Client: How does this 72-residue minibinder sit on its target, a DUF4268 domain-containing protein?

Target: MFSKAEAQQMKKEFWTSFAEAYPRKWMLYDTKIKDVTFKFYIDNKKAQVMLEIEPKDDEKRKIYFEKIESLKSILHEEFLPEAIFEKDYYLETGKAVSRIWVELIGISLYNMASWAMIFRFFSINMDAFERFFYEYEDYIKDLEINT

Starting binder: MSELSRLLDSYEDPAKVQSLVVFFLMANDDDDDDDDDDFEEMVAFLKPRLKDLPEADIREIVRAARAWKRER

Consultant: Mainly through helix 2. Its Phe23 nestles among the target's Trp15, Phe18, Ala19, Trp26 and Phe40, with the binder's Val22, Met26 and Ala27 packing nearby. From helix 1, Ser5 and Asp9 make polar contacts with target Lys25. Helix 3 pairs its Glu41 and Arg49 with the target's Lys12 and Glu20, and helix 4 rests its Trp68 on target Tyr29. Every structure here, like every gain, loss or tie in binding, is computed rather than measured.

Client: What does Ala27Arg do to the binder?

Consultant: Ala27, in helix 2, lies against the target's Lys12 and Trp15 and makes a backbone hydrogen bond to target Gln8. With arginine, the modelled interface deteriorates. The variant cannot be placed reliably, perhaps because a long, positive side chain is unwelcome beside a target lysine.

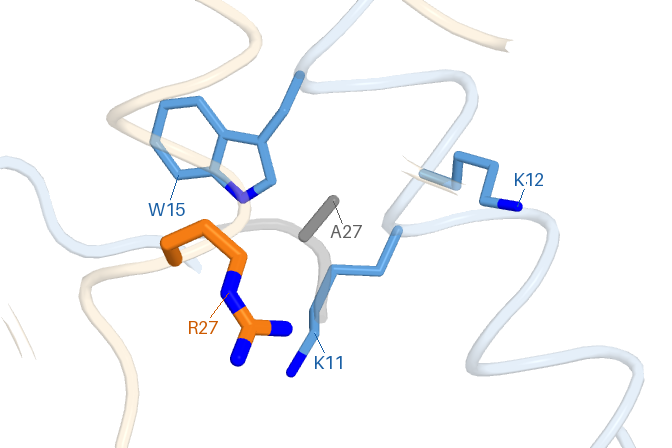
Ala27Arg is overlaid on the earlier pose, with the old side chain gray, the new one orange, and target Lys11, Lys12 and Trp15 blue. In every panel, a dashed line is a polar contact in that particular model; the text counts only contacts that most of the models share.

Client: And Met1Asn?

Consultant: Met1, at the binder's N-terminus, only grazes target Asp30. The variant underperforms in silico. Its position on the target becomes uncertain, which so marginal a contact does not explain.

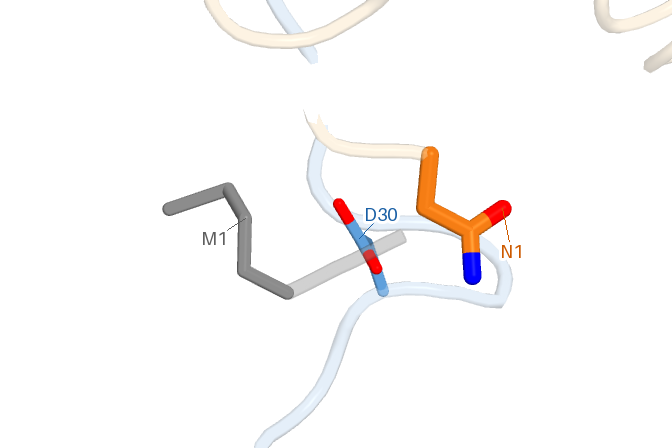
Met1Asn is overlaid on the earlier pose, near target Asp30.

Client: What about Asn28Thr?

Consultant: Asn28 ends helix 2 and brushes target Gln8. The modelled interaction is about the same, so the starting design remains the incumbent, the best so far. Threonine skims the target's Gln8 and Lys12, probably too lightly to matter.

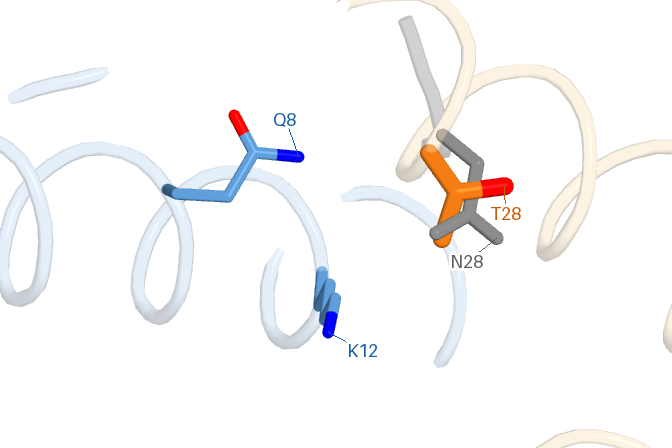
Asn28Thr is shown with target Gln8 and Lys12.

Client: How does Leu20Gln fare?

Consultant: Leu20, in helix 2, is just within reach of the target's Ala19 and Glu20. This variant is less likely to bind, by the model, and has no dependable pose. Leucine may support the binder's own hydrophobic packing in a way polar glutamine cannot.

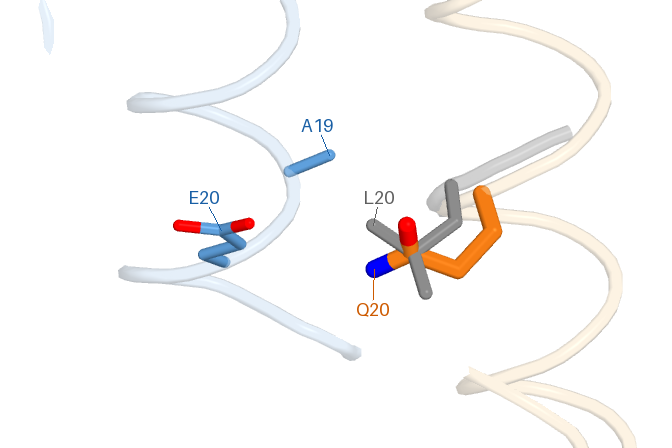
Leu20Gln appears beside target Ala19 and Glu20.

Client: What happens with Gln18His?

Consultant: Gln18, in helix 2, leans on target Lys25 and hydrogen-bonds to the backbone of target Trp26. The modelled interface improves, making this the incumbent. Histidine keeps the packing but drops the hydrogen bond, while binder Val22 loses target Leu28 and binder Met26 loses target Phe40. A flat ring may suit the lysine's aliphatic stem, but the contacts do not account for the gain.

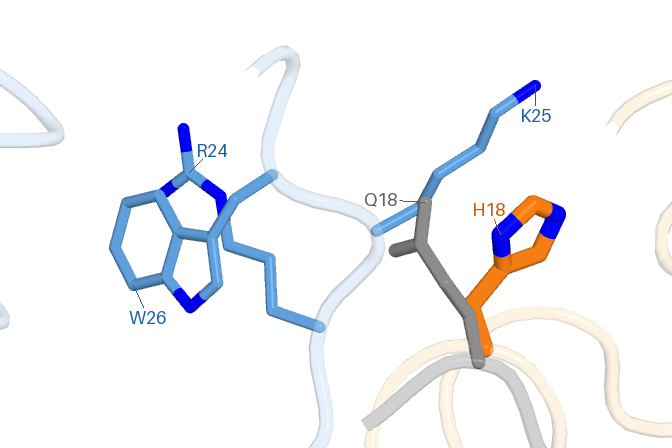
Gln18His is drawn with target Arg24, Lys25 and Trp26.

Client: And Met26Lys on top of that?

Consultant: Met26, also in helix 2, now rests on target Trp15. The modelled interaction gets stronger, and the edit is kept. Lysine preserves that contact and adds a hydrogen bond to the backbone of target Phe40, while binder Asp30 gains a salt bridge to target Lys11. Its hydrocarbon stem probably stands in for methionine as its amine reaches a backbone carbonyl.

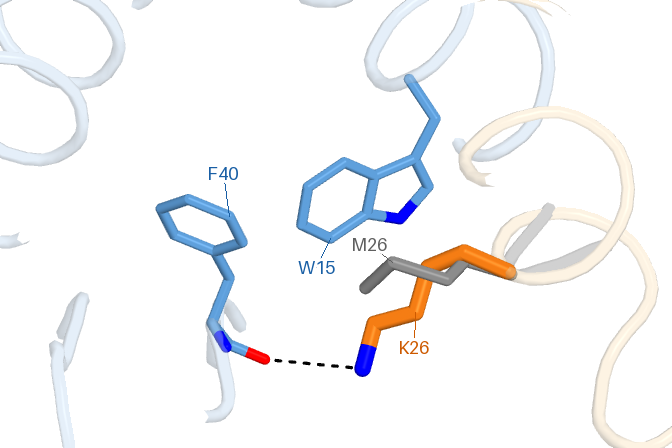
Met26Lys is shown with target Trp15 and Phe40.

Client: What does Phe45His do?

Consultant: Phe45, in helix 3, covers target Thr16. The modelled interface deteriorates sharply, leaving no trustworthy pose. A smaller, more polar ring may serve this spot, or the binder's own packing, less well.

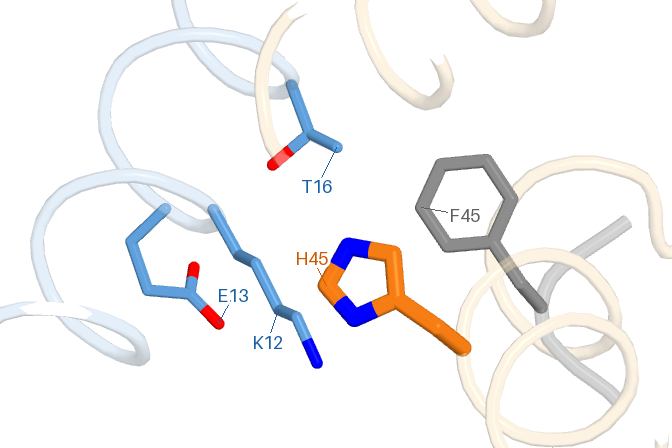
Phe45His appears with target Lys12, Glu13 and Thr16.

Client: And Phe23Met?

Consultant: Phe23 occupies the target pocket formed by Trp15, Phe18, Ala19, Trp26 and Phe40. The variant underperforms in silico. Methionine loses Trp26 while keeping the rest, suggesting that a flexible chain fills this aromatic pocket less completely than a ring.

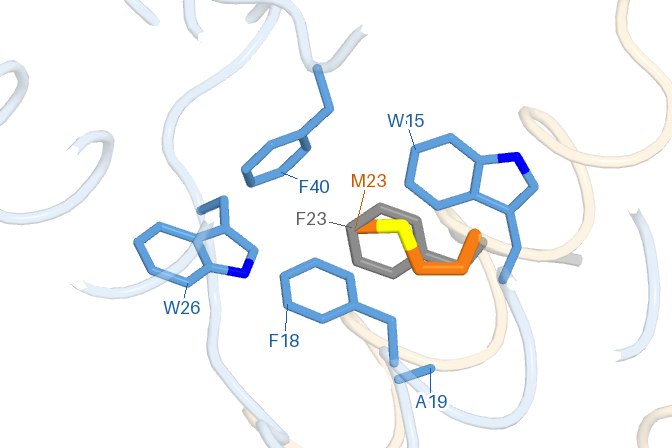
Phe23Met is shown among target Trp15, Phe18, Ala19, Trp26 and Phe40.

Client: What about Phe24Tyr, next door?

Consultant: Phe24, in helix 2, has no lasting contact with the target. The variant outperforms the incumbent in silico and replaces it. Tyrosine makes no lasting contact either, so the interface offers no direct explanation; the effect may lie within the binder.

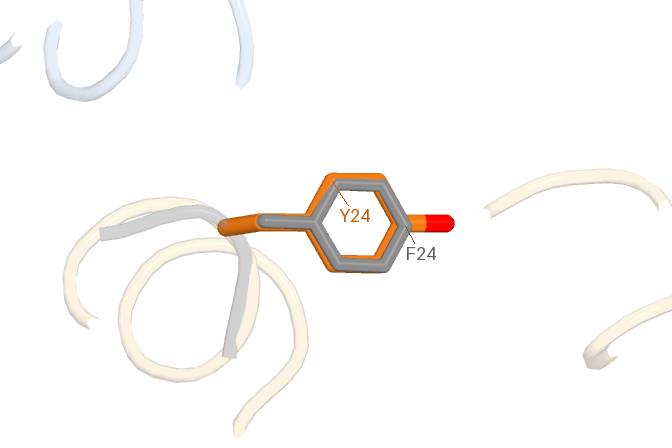
Phe24Tyr is shown with no target residue near enough to draw.

Client: With Tyr24 in place, how does Phe23Met fare?

Consultant: Phe23 still touches the same pocket residues, and the modelled interaction again gets weaker. Methionine once more misses target Trp26, so the preference for phenylalanine seems to survive the neighbouring edit.

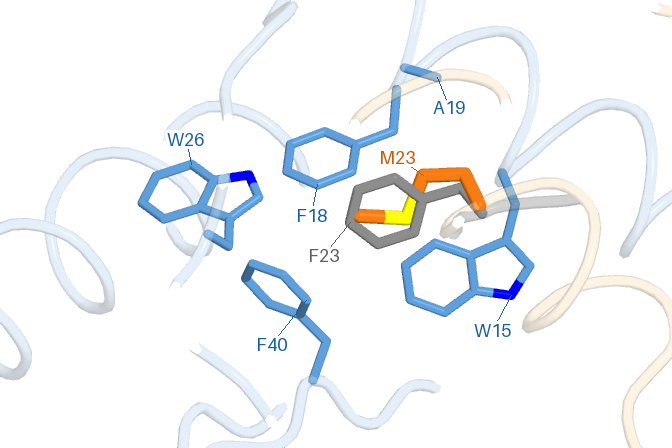
Phe23Met is drawn with target Trp15, Phe18, Ala19, Trp26 and Phe40.

Client: And Phe45His on this incumbent?

Consultant: Phe45 still lies on target Thr16. The variant is less likely to bind, by the model. Histidine holds that contact, binder Arg49 joins it, and binder Lys26 settles against target Phe40. However, binder Arg72 loses the hydrogen bond and packing it has with target Tyr29 in the incumbent. The added contacts apparently fail to offset that loss and the less hydrophobic ring.

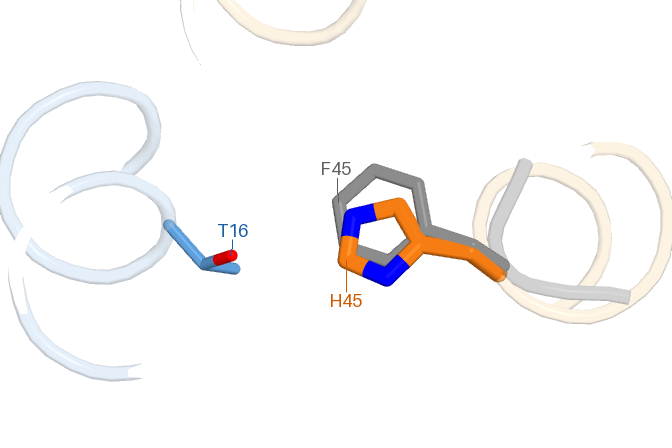
Phe45His appears beside target Thr16.

Client: What does the charge reversal Glu41Lys do?

Consultant: Glu41, in helix 3, pairs with target Lys12 in the starting design but has no persistent target partner in the incumbent. The modelled interface is essentially unchanged, and the edit is not kept. Lysine finds no stable partner either, which may be why the charge matters little.

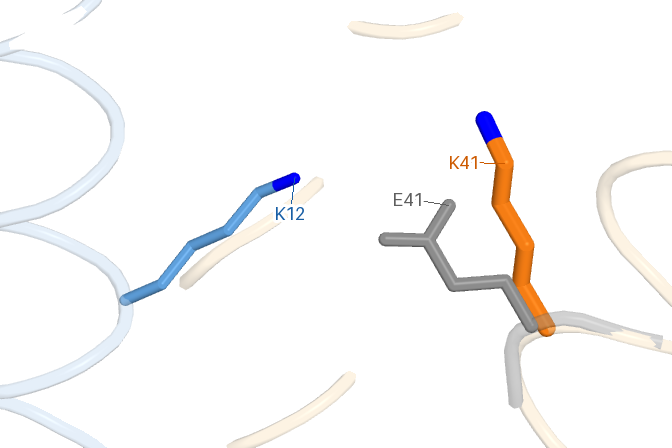
Glu41Lys is shown with target Lys12.

Client: How about Ala27Tyr?

Consultant: Ala27 retains its contacts with the target's Gln8, Lys12 and Trp15. The modelled interaction gets much weaker. Tyrosine keeps only Trp15, binder Lys26 loses its hydrogen bond to target Phe40, and the binder's Asp29 and Asp30 lose their salt bridges to target Lys11. Together with the arginine variant, this suggests there is room only for a small side chain.

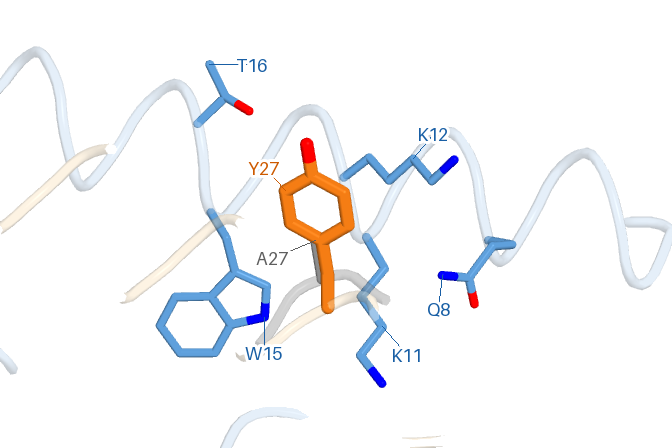
Ala27Tyr is drawn with target Gln8, Lys11, Lys12, Trp15 and Thr16.

Client: And Phe23Tyr?

Consultant: This adds a hydroxyl to the ring seated in the target's aromatic pocket. The variant underperforms badly in silico, and no convincing pose emerges. The hydroxyl probably crowds the pocket or is buried without a hydrogen-bond partner.

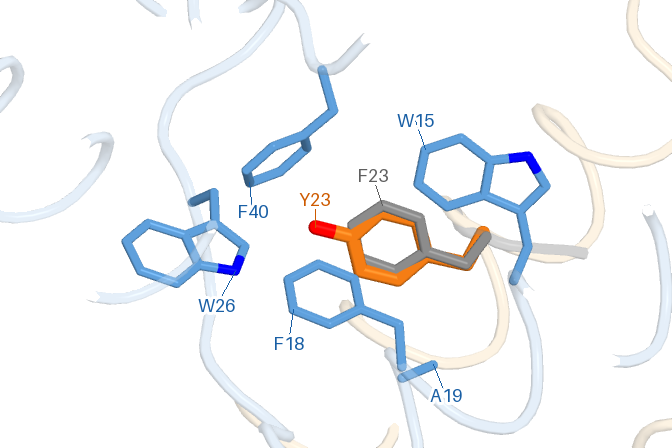
Phe23Tyr appears with target Trp15, Phe18, Ala19, Trp26 and Phe40.

Client: What happens with Asn28Tyr?

Consultant: Asn28 now makes glancing contact with the target's Gln8 and Lys12. By the model, the variant is far less likely to bind. Tyrosine presses against Lys12, but binder Asp29 loses its salt bridge to target Lys11. Since threonine is tolerated here, the ring's bulk may be displacing the binder's adjoining acidic loop.

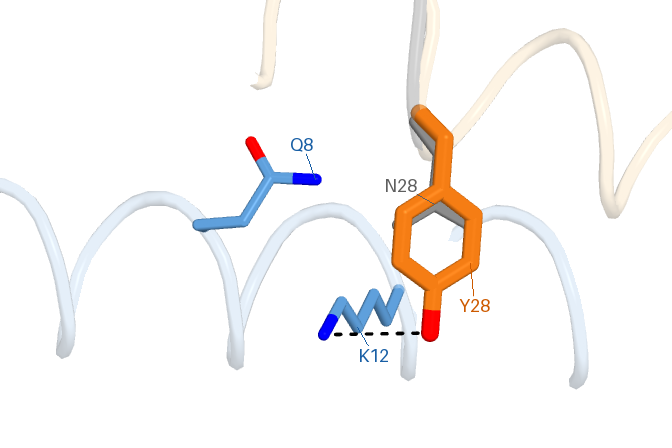
Asn28Tyr is shown beside target Gln8 and Lys12.

Client: What about Ser5Arg?

Consultant: Ser5, in helix 1, hydrogen-bonds to the target's Lys25 and Asp30. The modelled interface deteriorates. Arginine lies against both and forms a salt bridge with the aspartate, but brings its positive charge close to the lysine. That repulsion and the loss of serine's hydrogen bonds plausibly outweigh the new pairing.

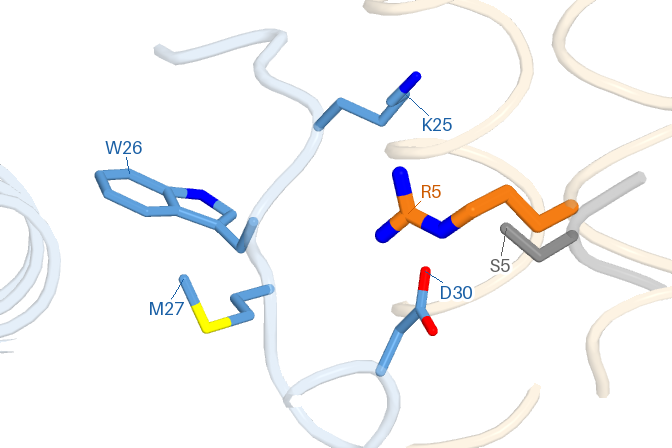
Ser5Arg is drawn with target Lys25, Trp26, Met27 and Asp30.

Client: Which design comes out best overall?

Consultant: The one carrying Gln18His/Phe24Tyr/Met26Lys. It far outperforms the starting design in silico, and its interface is predicted with confidence.

Final binder: MSELSRLLDSYEDPAKVHSLVVFYLKANDDDDDDDDDDFEEMVAFLKPRLKDLPEADIREIVRAARAWKRER

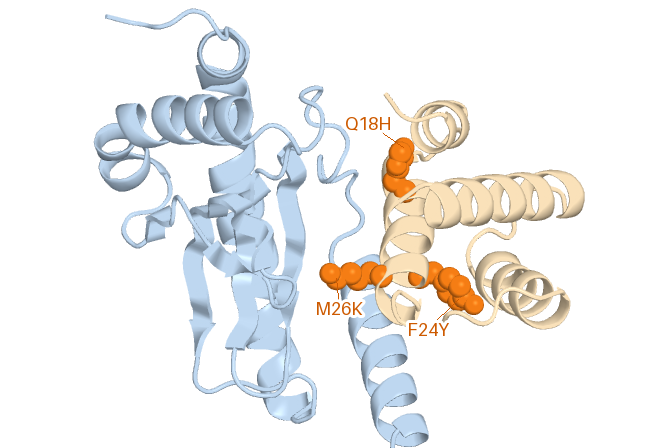
The whole final complex shows the target in pale blue, the binder in pale orange, and the Gln18His/Phe24Tyr/Met26Lys side chains as orange spheres.

Client: So what does this target want from a binder?

Consultant: The predictions favor an interface carried by helix 2, with phenylalanine at 23 filling the aromatic pocket and a small alanine at 27 against the target's Lys12 and Trp15. Lysine suits binder position 26, where it both packs on target Trp15 and reaches the target's backbone, and histidine suits 18, against target Lys25. The binder's Met1, Leu20 and Tyr24 are also preferred over the alternatives tried, though their contacts do not show why.

Around that core, the predictions favor phenylalanine at 45 over target Thr16 and a small hydrogen-bonding serine at 5. Complementary charges line the rim: binder Asp9 meets target Lys25, binder Asp29 and Asp30 meet target Lys11, and binder Arg49 meets target Glu20. The binder's Trp68 and Arg72 hold target Tyr29, although no edit tests these rim residues directly.

In the binder, the predictions argue against bulk at 27 or 28, methionine or tyrosine at 23, histidine at 45, and arginine at 5, where a new salt bridge comes with a like charge next door.